A leucine on a target helix is the residue to look at first, because three separate parts of the starting nanobody touch it: the first binding loop (CDR1), the third (CDR3) and the framework between loops. The target is a bacterial mRNA interferase toxin of the RelE/StbE family, the toxin half of a toxin-antitoxin pair.

Target sequence: MKTRVSIAKKAEKSLNKIPKHILIQFDLWVEIIETDGLKSMQKVKGYRDHALKGERKGQRSSSLSKSWRVIYQLNEVTNQLTVEVLEVNHHEYKK

Starting nanobody sequence: QVQLQESGGGLVQAGGSLRLSCAGSGRTDSILLMAWFRQAPGKEREFVSSINFVDGNTVYRDSVKGRFTIARDNAANAVYLQMNSLKPEDTAVYYCAAFVEKEGRLYWGQGTQVTVSS

The two are predicted to dock like this:
């Protein structure tokens, strides 16, 4: 079963505006998921992958750097797992 | 536009060490990240380690952290992977990969065989 990554329109717009070194980390993050699977990405401690709570319940976060995060959700239809990237956000360290 | 050449693979006893090198040629000034992946026979390719050329950030899969070290060579756009305390499960073809600015995909080397005998 192949895990696919899809990118929501809002996240695509963010990716066009983020620093190059973060975009490259995002591309690596995607490659790991699509090549090795979601669980393999979650075994990379530096990504600090975790479930979100409250208004974001059902979503997950991975860190691309100390200050940038990928927000995503999982969709499973007909045994097909899709990682849907919802947002790529700056965490407030830019100040 | 970027070519990658791995070297340093070979046969080694369990507990031994190897150092893999990956040299880039072509338009290497646009490489922003280099990574190592590996593929054992009959298995899917898996991520091993990466180094971000812009901020120096390194990433390791859990099973190699503490045993493998990725570092950038003094010659820019080249990396090595120091592999210590090798185990038979580390046996694989190791691939170097580079992310180039604005191209959106990794460029891949042809691979180097690492065989760890017990």
């Amino acid at each position: 079963m192949k895990t696919r990554v899809s990118i929501a329109k809002k996240a695509e717009k963010s990716l066009n505006k983020i620093p190059k070194h973060i975009l490259i980390q995002f591309d690596l993050w995607v490659e790991i998921i699509e090549t090795d699977g979601l669980k393999s990405m979650q075994k990379v401690k530096g990504y600090r992958d975790h479930a979100l709570k409250g208004e974001r319940k059902g979503q997950r976060s991975s860190s691309l750097s100390k200050s940038w995060r990928v927000i995503y959700q999982l969709n499973e239809v007909t045994n097909q797992l899709t990682v849907e990237v919802l947002e790529v956000n700056h965490h407030e360290y830019k100040k | 536009q970027v070519q990658l050449q791995e070297s340093g693979g070979g046969l080694v006893q369990a507990g031994g060490s190897l150092r893999l090198s990956c040299a880039g040629s072509g338009r290497t000034d646009s490489i922003l990240l280099m990574a190592w992946f590996r593929q054992a026979p009959g298995k899917e390719r898996e991520f091993v380690s990466s180094i971000n050329f812009v901020d120096g950030n390194t990433v390791y899969r859990d099973s190699v952290k503490g045993r493998f070290t990725i570092a950038r060579d003094n010659a820019a756009n080249a990396v090595y992977l120091q592999m210590n305390s090798l185990k038979p499960e580390d046996t694989a073809v190791y691939y170097c990969a580079a992310f180039v600015e604005k191209e959106g995909r990794l460029y891949w080397g042809q691979g180097t065989q690492v065989t760890v005998s017990s």

That leucine is Leu28. Around it on the same face lie Ile24, the acidic residues Asp27 and Glu31, and, towards one end, Lys20 and His21. The site therefore mixes greasy patches with charges of both signs. Nanobody residues are numbered straight along the chain, not by an antibody scheme. Every structure here is a model, and every binding effect is a prediction computed from such modelled interfaces, not a measurement. Each variant is compared with the parent, the best design so far.

The first substitution is L106R, in CDR3. The parent's Leu106 rests against the target's Glu31, an oily side chain beside an acid. The L106R variant should bind the target far more tightly than the parent. In the model, Arg106 forms a salt bridge with Glu31, and its side chain hydrogen-bonds to the backbone of Asp27. Opposite charge probably explains the gain. L106R joins the parent.

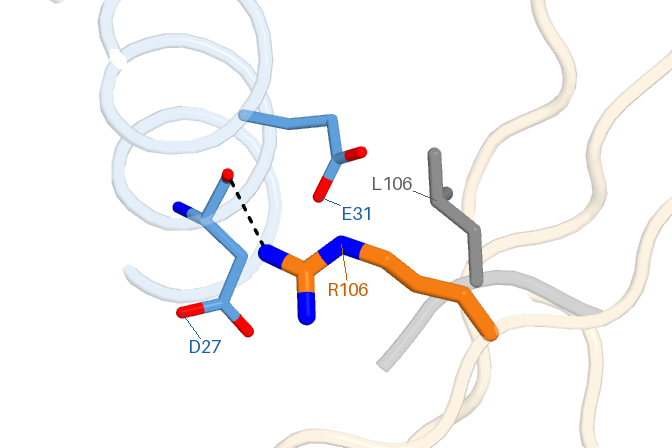
Close-up of L106R, with the old side chain in gray, the new one in orange and the target's Asp27 and Glu31 in blue. Here and below, any dashes link polar atoms that lie close in one sampled model; some don't hold up in repeat predictions, and the text doesn't count them.

The next variant combines L32A and L33G in CDR1 with N52I in CDR2. Leu32 touches the target's Lys20 and Ile24, Leu33 touches Ile24 and Leu28, and the side chain of Asn52 hydrogen-bonds to the backbone of His21. The interaction made by this variant is predicted to lose much of its strength against the parent. The model offers no interface reliable enough to read new contacts from. Losing two large greasy side chains may matter, but the three effects cannot be separated. The parent stands.

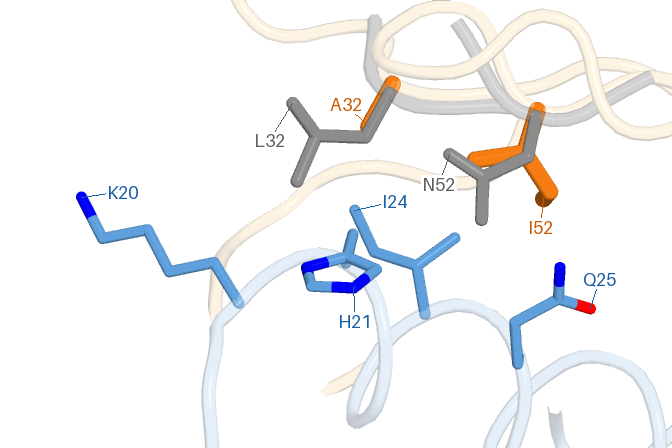
Close-up of L32A and N52I, with the target's Lys20, His21, Ile24 and Gln25.

L32W, L33T and V54L come together next. The two CDR1 leucines have the contacts just described, while Val54 in CDR2 sits against the target's His21. For this variant, predicted target affinity is far lower than the parent's. Again the modelled placement is too uncertain to interpret, so no single substitution can be blamed. None is kept.

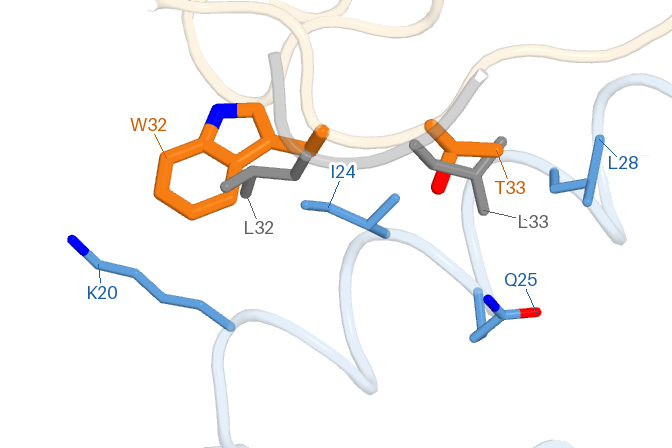
Close-up of L32W and L33T, with the target's Lys20, Ile24, Gln25 and Leu28.

V54I now stands alone, adding one carbon to the side chain that meets His21. Under V54I, the interface with the target is predicted to become stronger. Ile54 reaches Lys20 as well as His21, and the nanobody's Trp108 gains contact with Glu31, though Val59 lets go of Val44. The slightly larger side chain likely covers more of the target. V54I is carried forward.

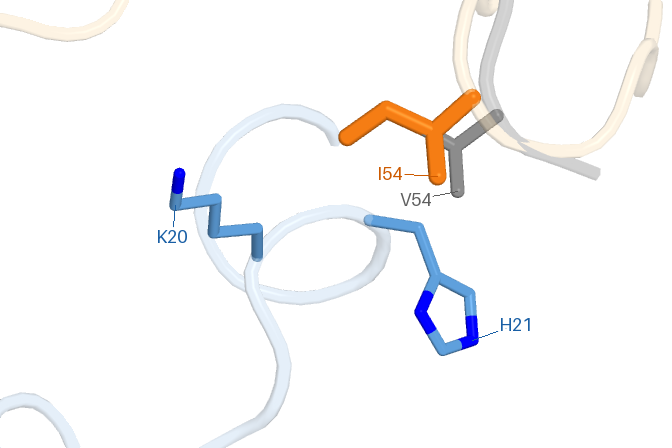
Close-up of V54I, with the target's Lys20 and His21.

Three substitutions follow: L33R in CDR1, I54K in CDR2 and E101R in CDR3. Leu33 lies against Ile24 and Leu28, Ile54 against Lys20 and His21, and Glu101 forms a salt bridge with Lys20. This variant should bind the target far less tightly than the parent. No trustworthy pose emerges. Two of the new positive charges replace residues that touched Lys20, so repulsion is a plausible contributor, but the substitutions are not isolated. The parent is unchanged.

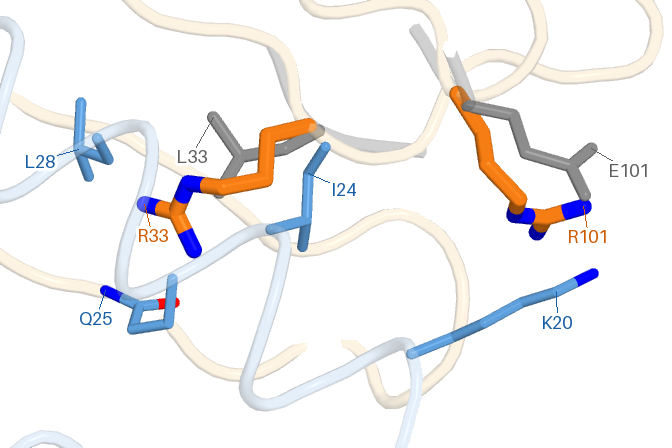
Close-up of L33R and E101R, laid onto the earlier design's pose, with the target's Lys20, Ile24, Gln25 and Leu28.

L32I swaps one greasy side chain for another of equal size but different branching. In the parent, Leu32 touches the target's Ile24. The interaction made by the L32I variant is predicted to lose strength against the parent. Ile32 still touches Ile24, so the contact list does not explain the drop; the changed shape may fit less well. Leu32 stays.

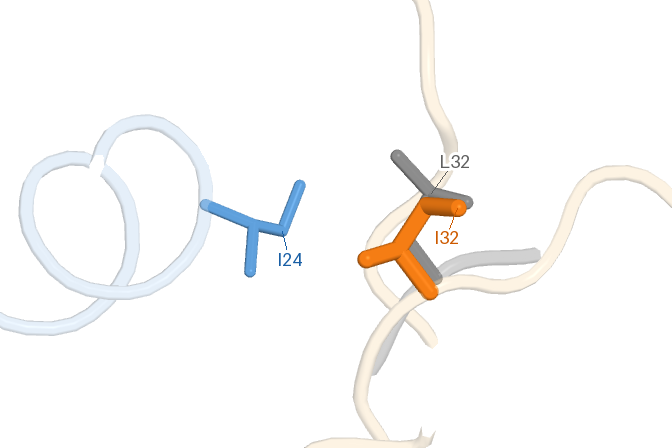
Close-up of L32I, with the target's Ile24.

F99D changes the CDR3 aromatic that spans Ile24, Asp27, Leu28 and Glu31. Predicted target affinity for F99D is far lower than the parent's. The new contacts cannot be read with confidence. An acid cannot replace the phenylalanine's greasy contacts, and it would sit near two target acids, which probably hurts too. Phe99 remains.

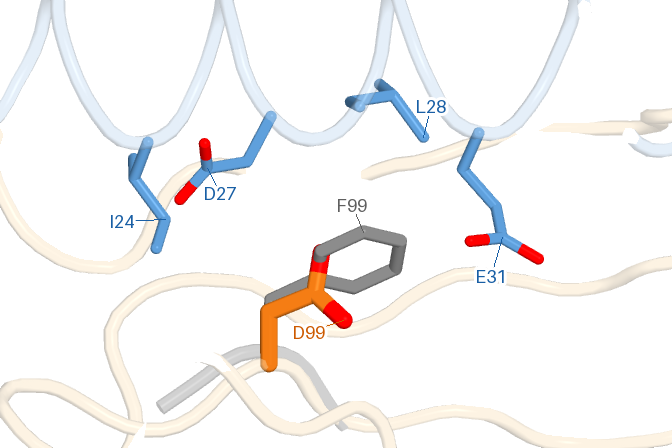
Close-up of F99D, laid onto the earlier design's pose, with the target's Ile24, Asp27, Leu28 and Glu31.

D55Q, in CDR2, removes a negative charge beside the target's His21, which Asp55 touches. Under D55Q, the interface with the target is predicted to become much weaker. Yet Gln55 keeps the contact with His21 and even adds a hydrogen bond to it. The contacts do not account for the result, a reminder that one more hydrogen bond does not guarantee a better interface. Asp55 is retained.

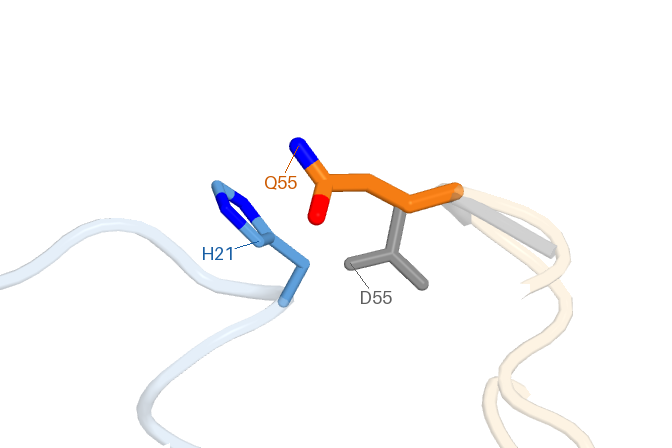
Close-up of D55Q, with the target's His21.

F99G returns to the CDR3 aromatic and removes its side chain altogether. The F99G variant should bind the target far less tightly than the parent. Gly99 only grazes Ile24, and Ile54 loses Lys20 while Trp108 loses Glu31. Arg45 picks up a salt bridge with Glu31, but this evidently does not compensate. The lost aromatic bulk is the likely cause, and the parent holds.

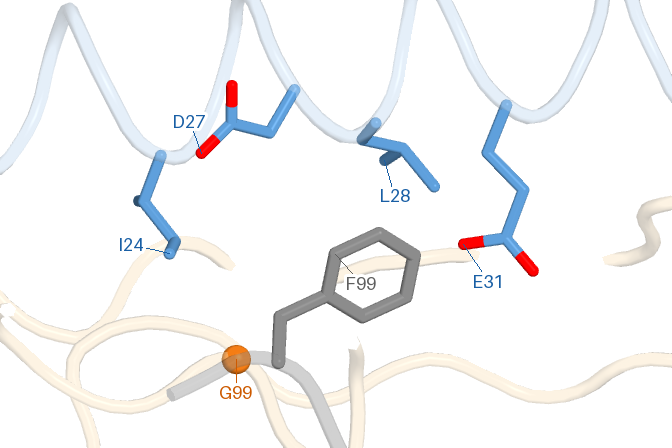
Close-up of F99G, with the target's Ile24, Asp27, Leu28 and Glu31.

R106N exchanges the arginine for a shorter, uncharged side chain. Arg106 has its salt bridge with Glu31 and its hydrogen bond to the backbone of Asp27. The interaction made by the R106N variant is predicted to keep roughly the strength of the parent. Asn106 hydrogen-bonds to Glu31, and Arg45 gains contact with Thr35. A polar partner for Glu31 may be enough here, even without the charge. With no clear gain, Arg106 stays in the parent.

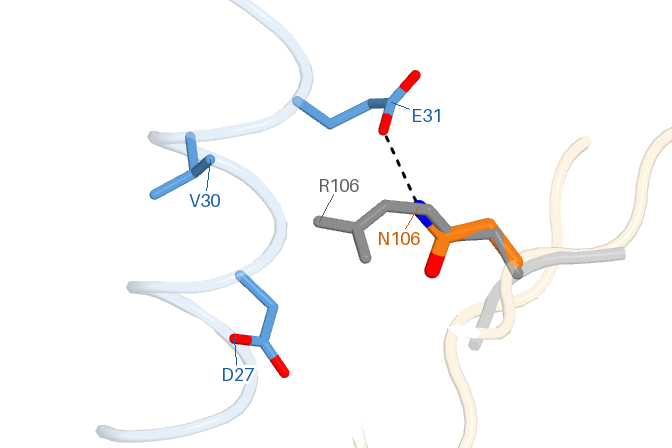
Close-up of R106N, with the target's Asp27, Val30 and Glu31.

A35I enlarges a small CDR1 residue that lies close to the target's Leu28 without really pressing on it. Predicted target affinity for A35I is far lower than the parent's. Ile35 does gain Leu28, but Phe47 loses that same leucine and Phe99 loses Ile24. The added bulk probably disturbs its neighbours. Ala35 is kept.

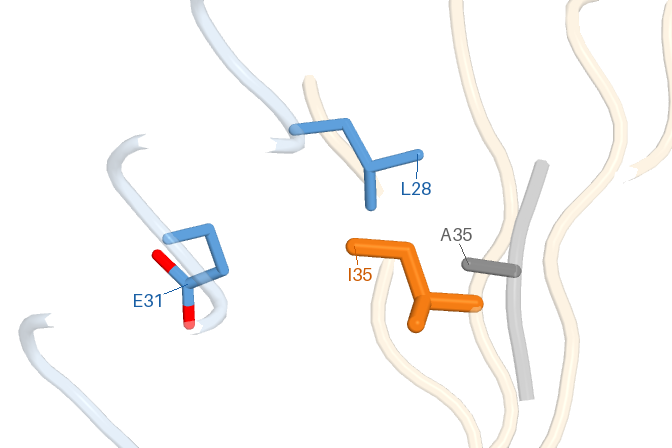
Close-up of A35I, with the target's Leu28 and Glu31.

L32F puts an aromatic ring where Leu32 touches Ile24. Under L32F, the interface with the target is predicted to become weaker. Phe32 touches both Lys20 and Ile24, more than leucine does, while Trp108 loses Glu31. As with isoleucine, a changed shape may suit this spot less well than leucine. The parent stays as it was.

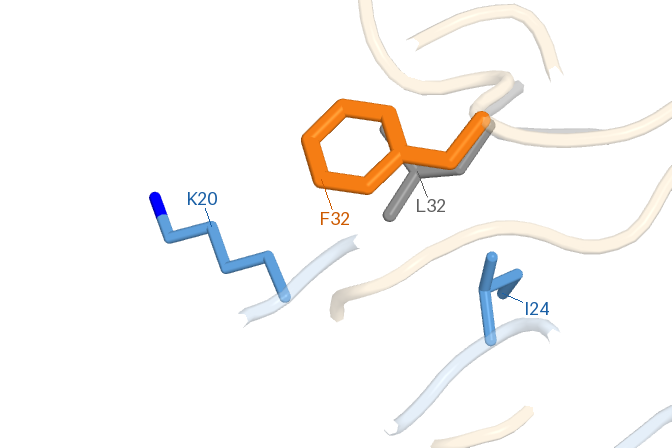
Close-up of L32F, with the target's Lys20 and Ile24.

L33I makes the same subtle change of branching next door, where Leu33 touches Ile24 and Leu28. The L33I variant should bind the target far less tightly than the parent. Ile33 keeps both contacts and adds Gln25, but Phe99 loses Asp27 and Trp108 loses Glu31. The new shape may upset the neighbouring CDR3. Leu33 remains.

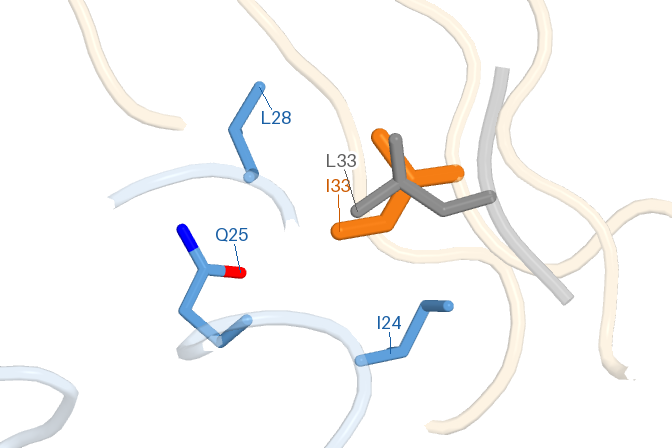
Close-up of L33I, with the target's Ile24, Gln25 and Leu28.

E103F replaces a CDR3 acid that has no steady contact with the target. The interaction made by the E103F variant is predicted to gain strength over the parent. Phe103 settles against Ile7, Leu23, Phe26 and Asp27, and Arg106 adds a salt bridge with Asp27. A large aromatic side chain likely suits this greasy patch better than an acid. E103F joins L106R and V54I in the parent.

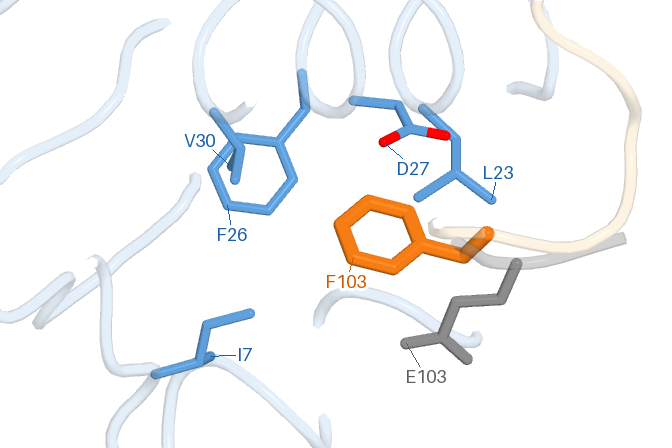
Close-up of E103F, with the target's Ile7, Leu23, Phe26, Asp27 and Val30.

F99K places a positive charge where Phe99 touches Ile24, Asp27, Leu28 and Glu31, two of them acids. Predicted target affinity for F99K is far lower than the parent's. The model gives no dependable view of Lys99. Opposite charge alone apparently does not make up for the lost aromatic contacts. The parent keeps Phe99.

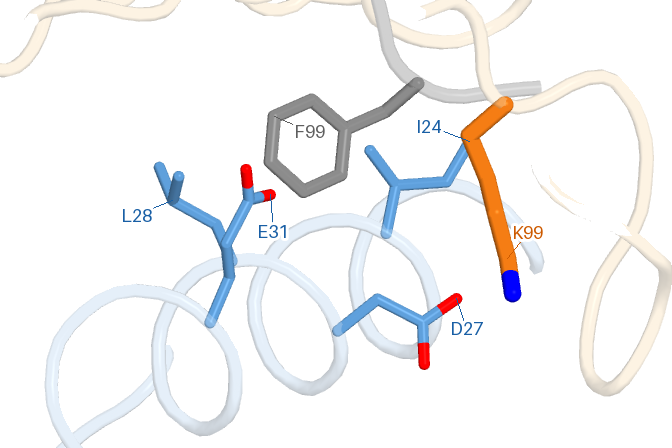
Close-up of F99K, with the target's Ile24, Asp27, Leu28 and Glu31.

L33S trims Leu33 to a small polar side chain, again opposite Ile24 and Leu28. Under L33S, the interface with the target is predicted to become weaker. Ser33 still meets Ile24 but loses Leu28, and Asn52 loses its hydrogen bond to Gln25. Less greasy contact is the probable reason. Leu33 stays.

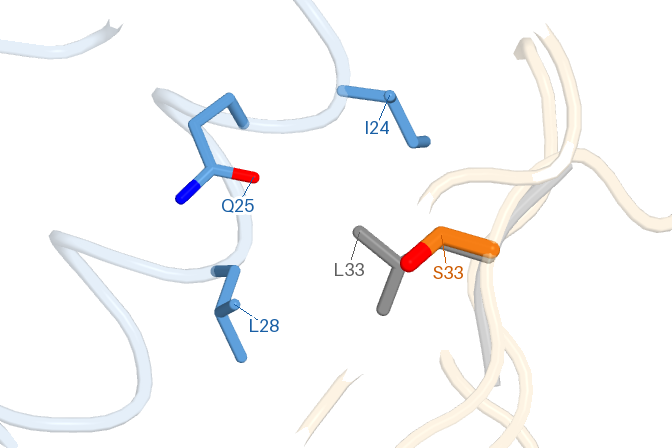
Close-up of L33S, with the target's Ile24, Gln25 and Leu28.

S50G, in CDR2, removes a small side chain that comes only lightly near Leu28. The S50G variant should bind the target about as well as the parent. Gly50 has no steady contact, and little was there to lose. Ser50 is kept.

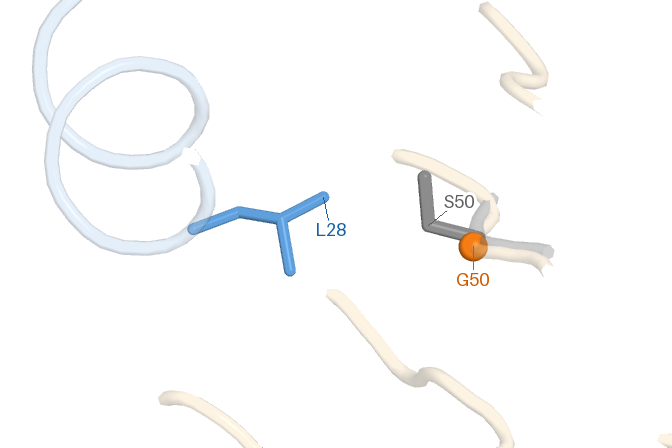
Close-up of S50G, with the target's Leu28.

L33S and F99K return together, joined by K102P in CDR3. Leu33 and Phe99 have their familiar greasy contacts, while Lys102 only brushes Asp27. The interaction made by this variant is predicted to gain strength over the parent. Lys99 now forms a salt bridge with Asp27, Pro102 meets Leu23, and Ile54 and Asn52 both reach Ile24. Ser33 hardly meets the target. L33S and F99K each weakened this same parent alone, so the benefit depends on the combination; K102P was not tested by itself. All three are carried forward.

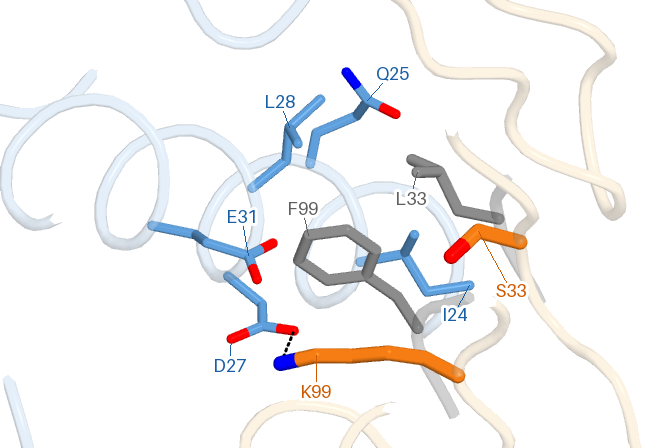
Close-up of L33S and F99K, with the target's Ile24, Gln25, Asp27, Leu28 and Glu31.

This last variant is the overall best, predicted to bind far more tightly than the starting design. It carries L33S, V54I, F99K, K102P, E103F and L106R.

Final nanobody sequence: QVQLQESGGGLVQAGGSLRLSCAGSGRTDSILSMAWFRQAPGKEREFVSSINFIDGNTVYRDSVKGRFTIARDNAANAVYLQMNSLKPEDTAVYYCAAKVEPFGRRYWGQGTQVTVSS

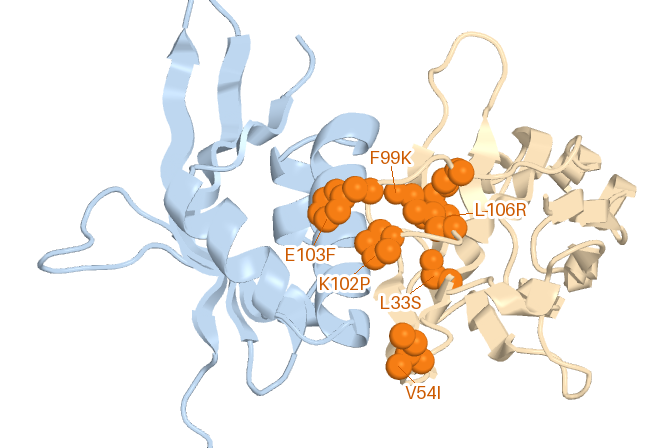
The whole final complex, with the target in pale blue, the nanobody in pale orange and the side chains that differ from the start as orange spheres.

What does this target want from a binder? The predictions favor a CDR3 that answers both characters of the helix. Position 106 should offer Glu31 a polar or positive partner: arginine far outranks leucine, and asparagine does about as well. Position 103 favors an aromatic against Leu23 and Phe26. In CDR2, position 54 favors isoleucine over valine near Lys20 and His21, and position 55 favors aspartate over glutamine, for reasons the contacts leave open. In CDR1, position 32 favors leucine over isoleucine or phenylalanine, and position 35 should stay small.

Positions 33 and 99 need to be considered together with 102. With the original neighbours, leucine at 33 and phenylalanine at 99 are favored, and every single replacement tried is predicted to weaken binding. Serine, lysine and proline at 33, 99 and 102 work as a set, with the lysine facing Asp27. Avoid judging such positions one at a time, avoid adding bulk where the fit is already close, and avoid counting contacts as proof of affinity. Position 50 tolerates glycine, while the roles of Asn52 and Glu101 remain unsettled, since both changed only in company.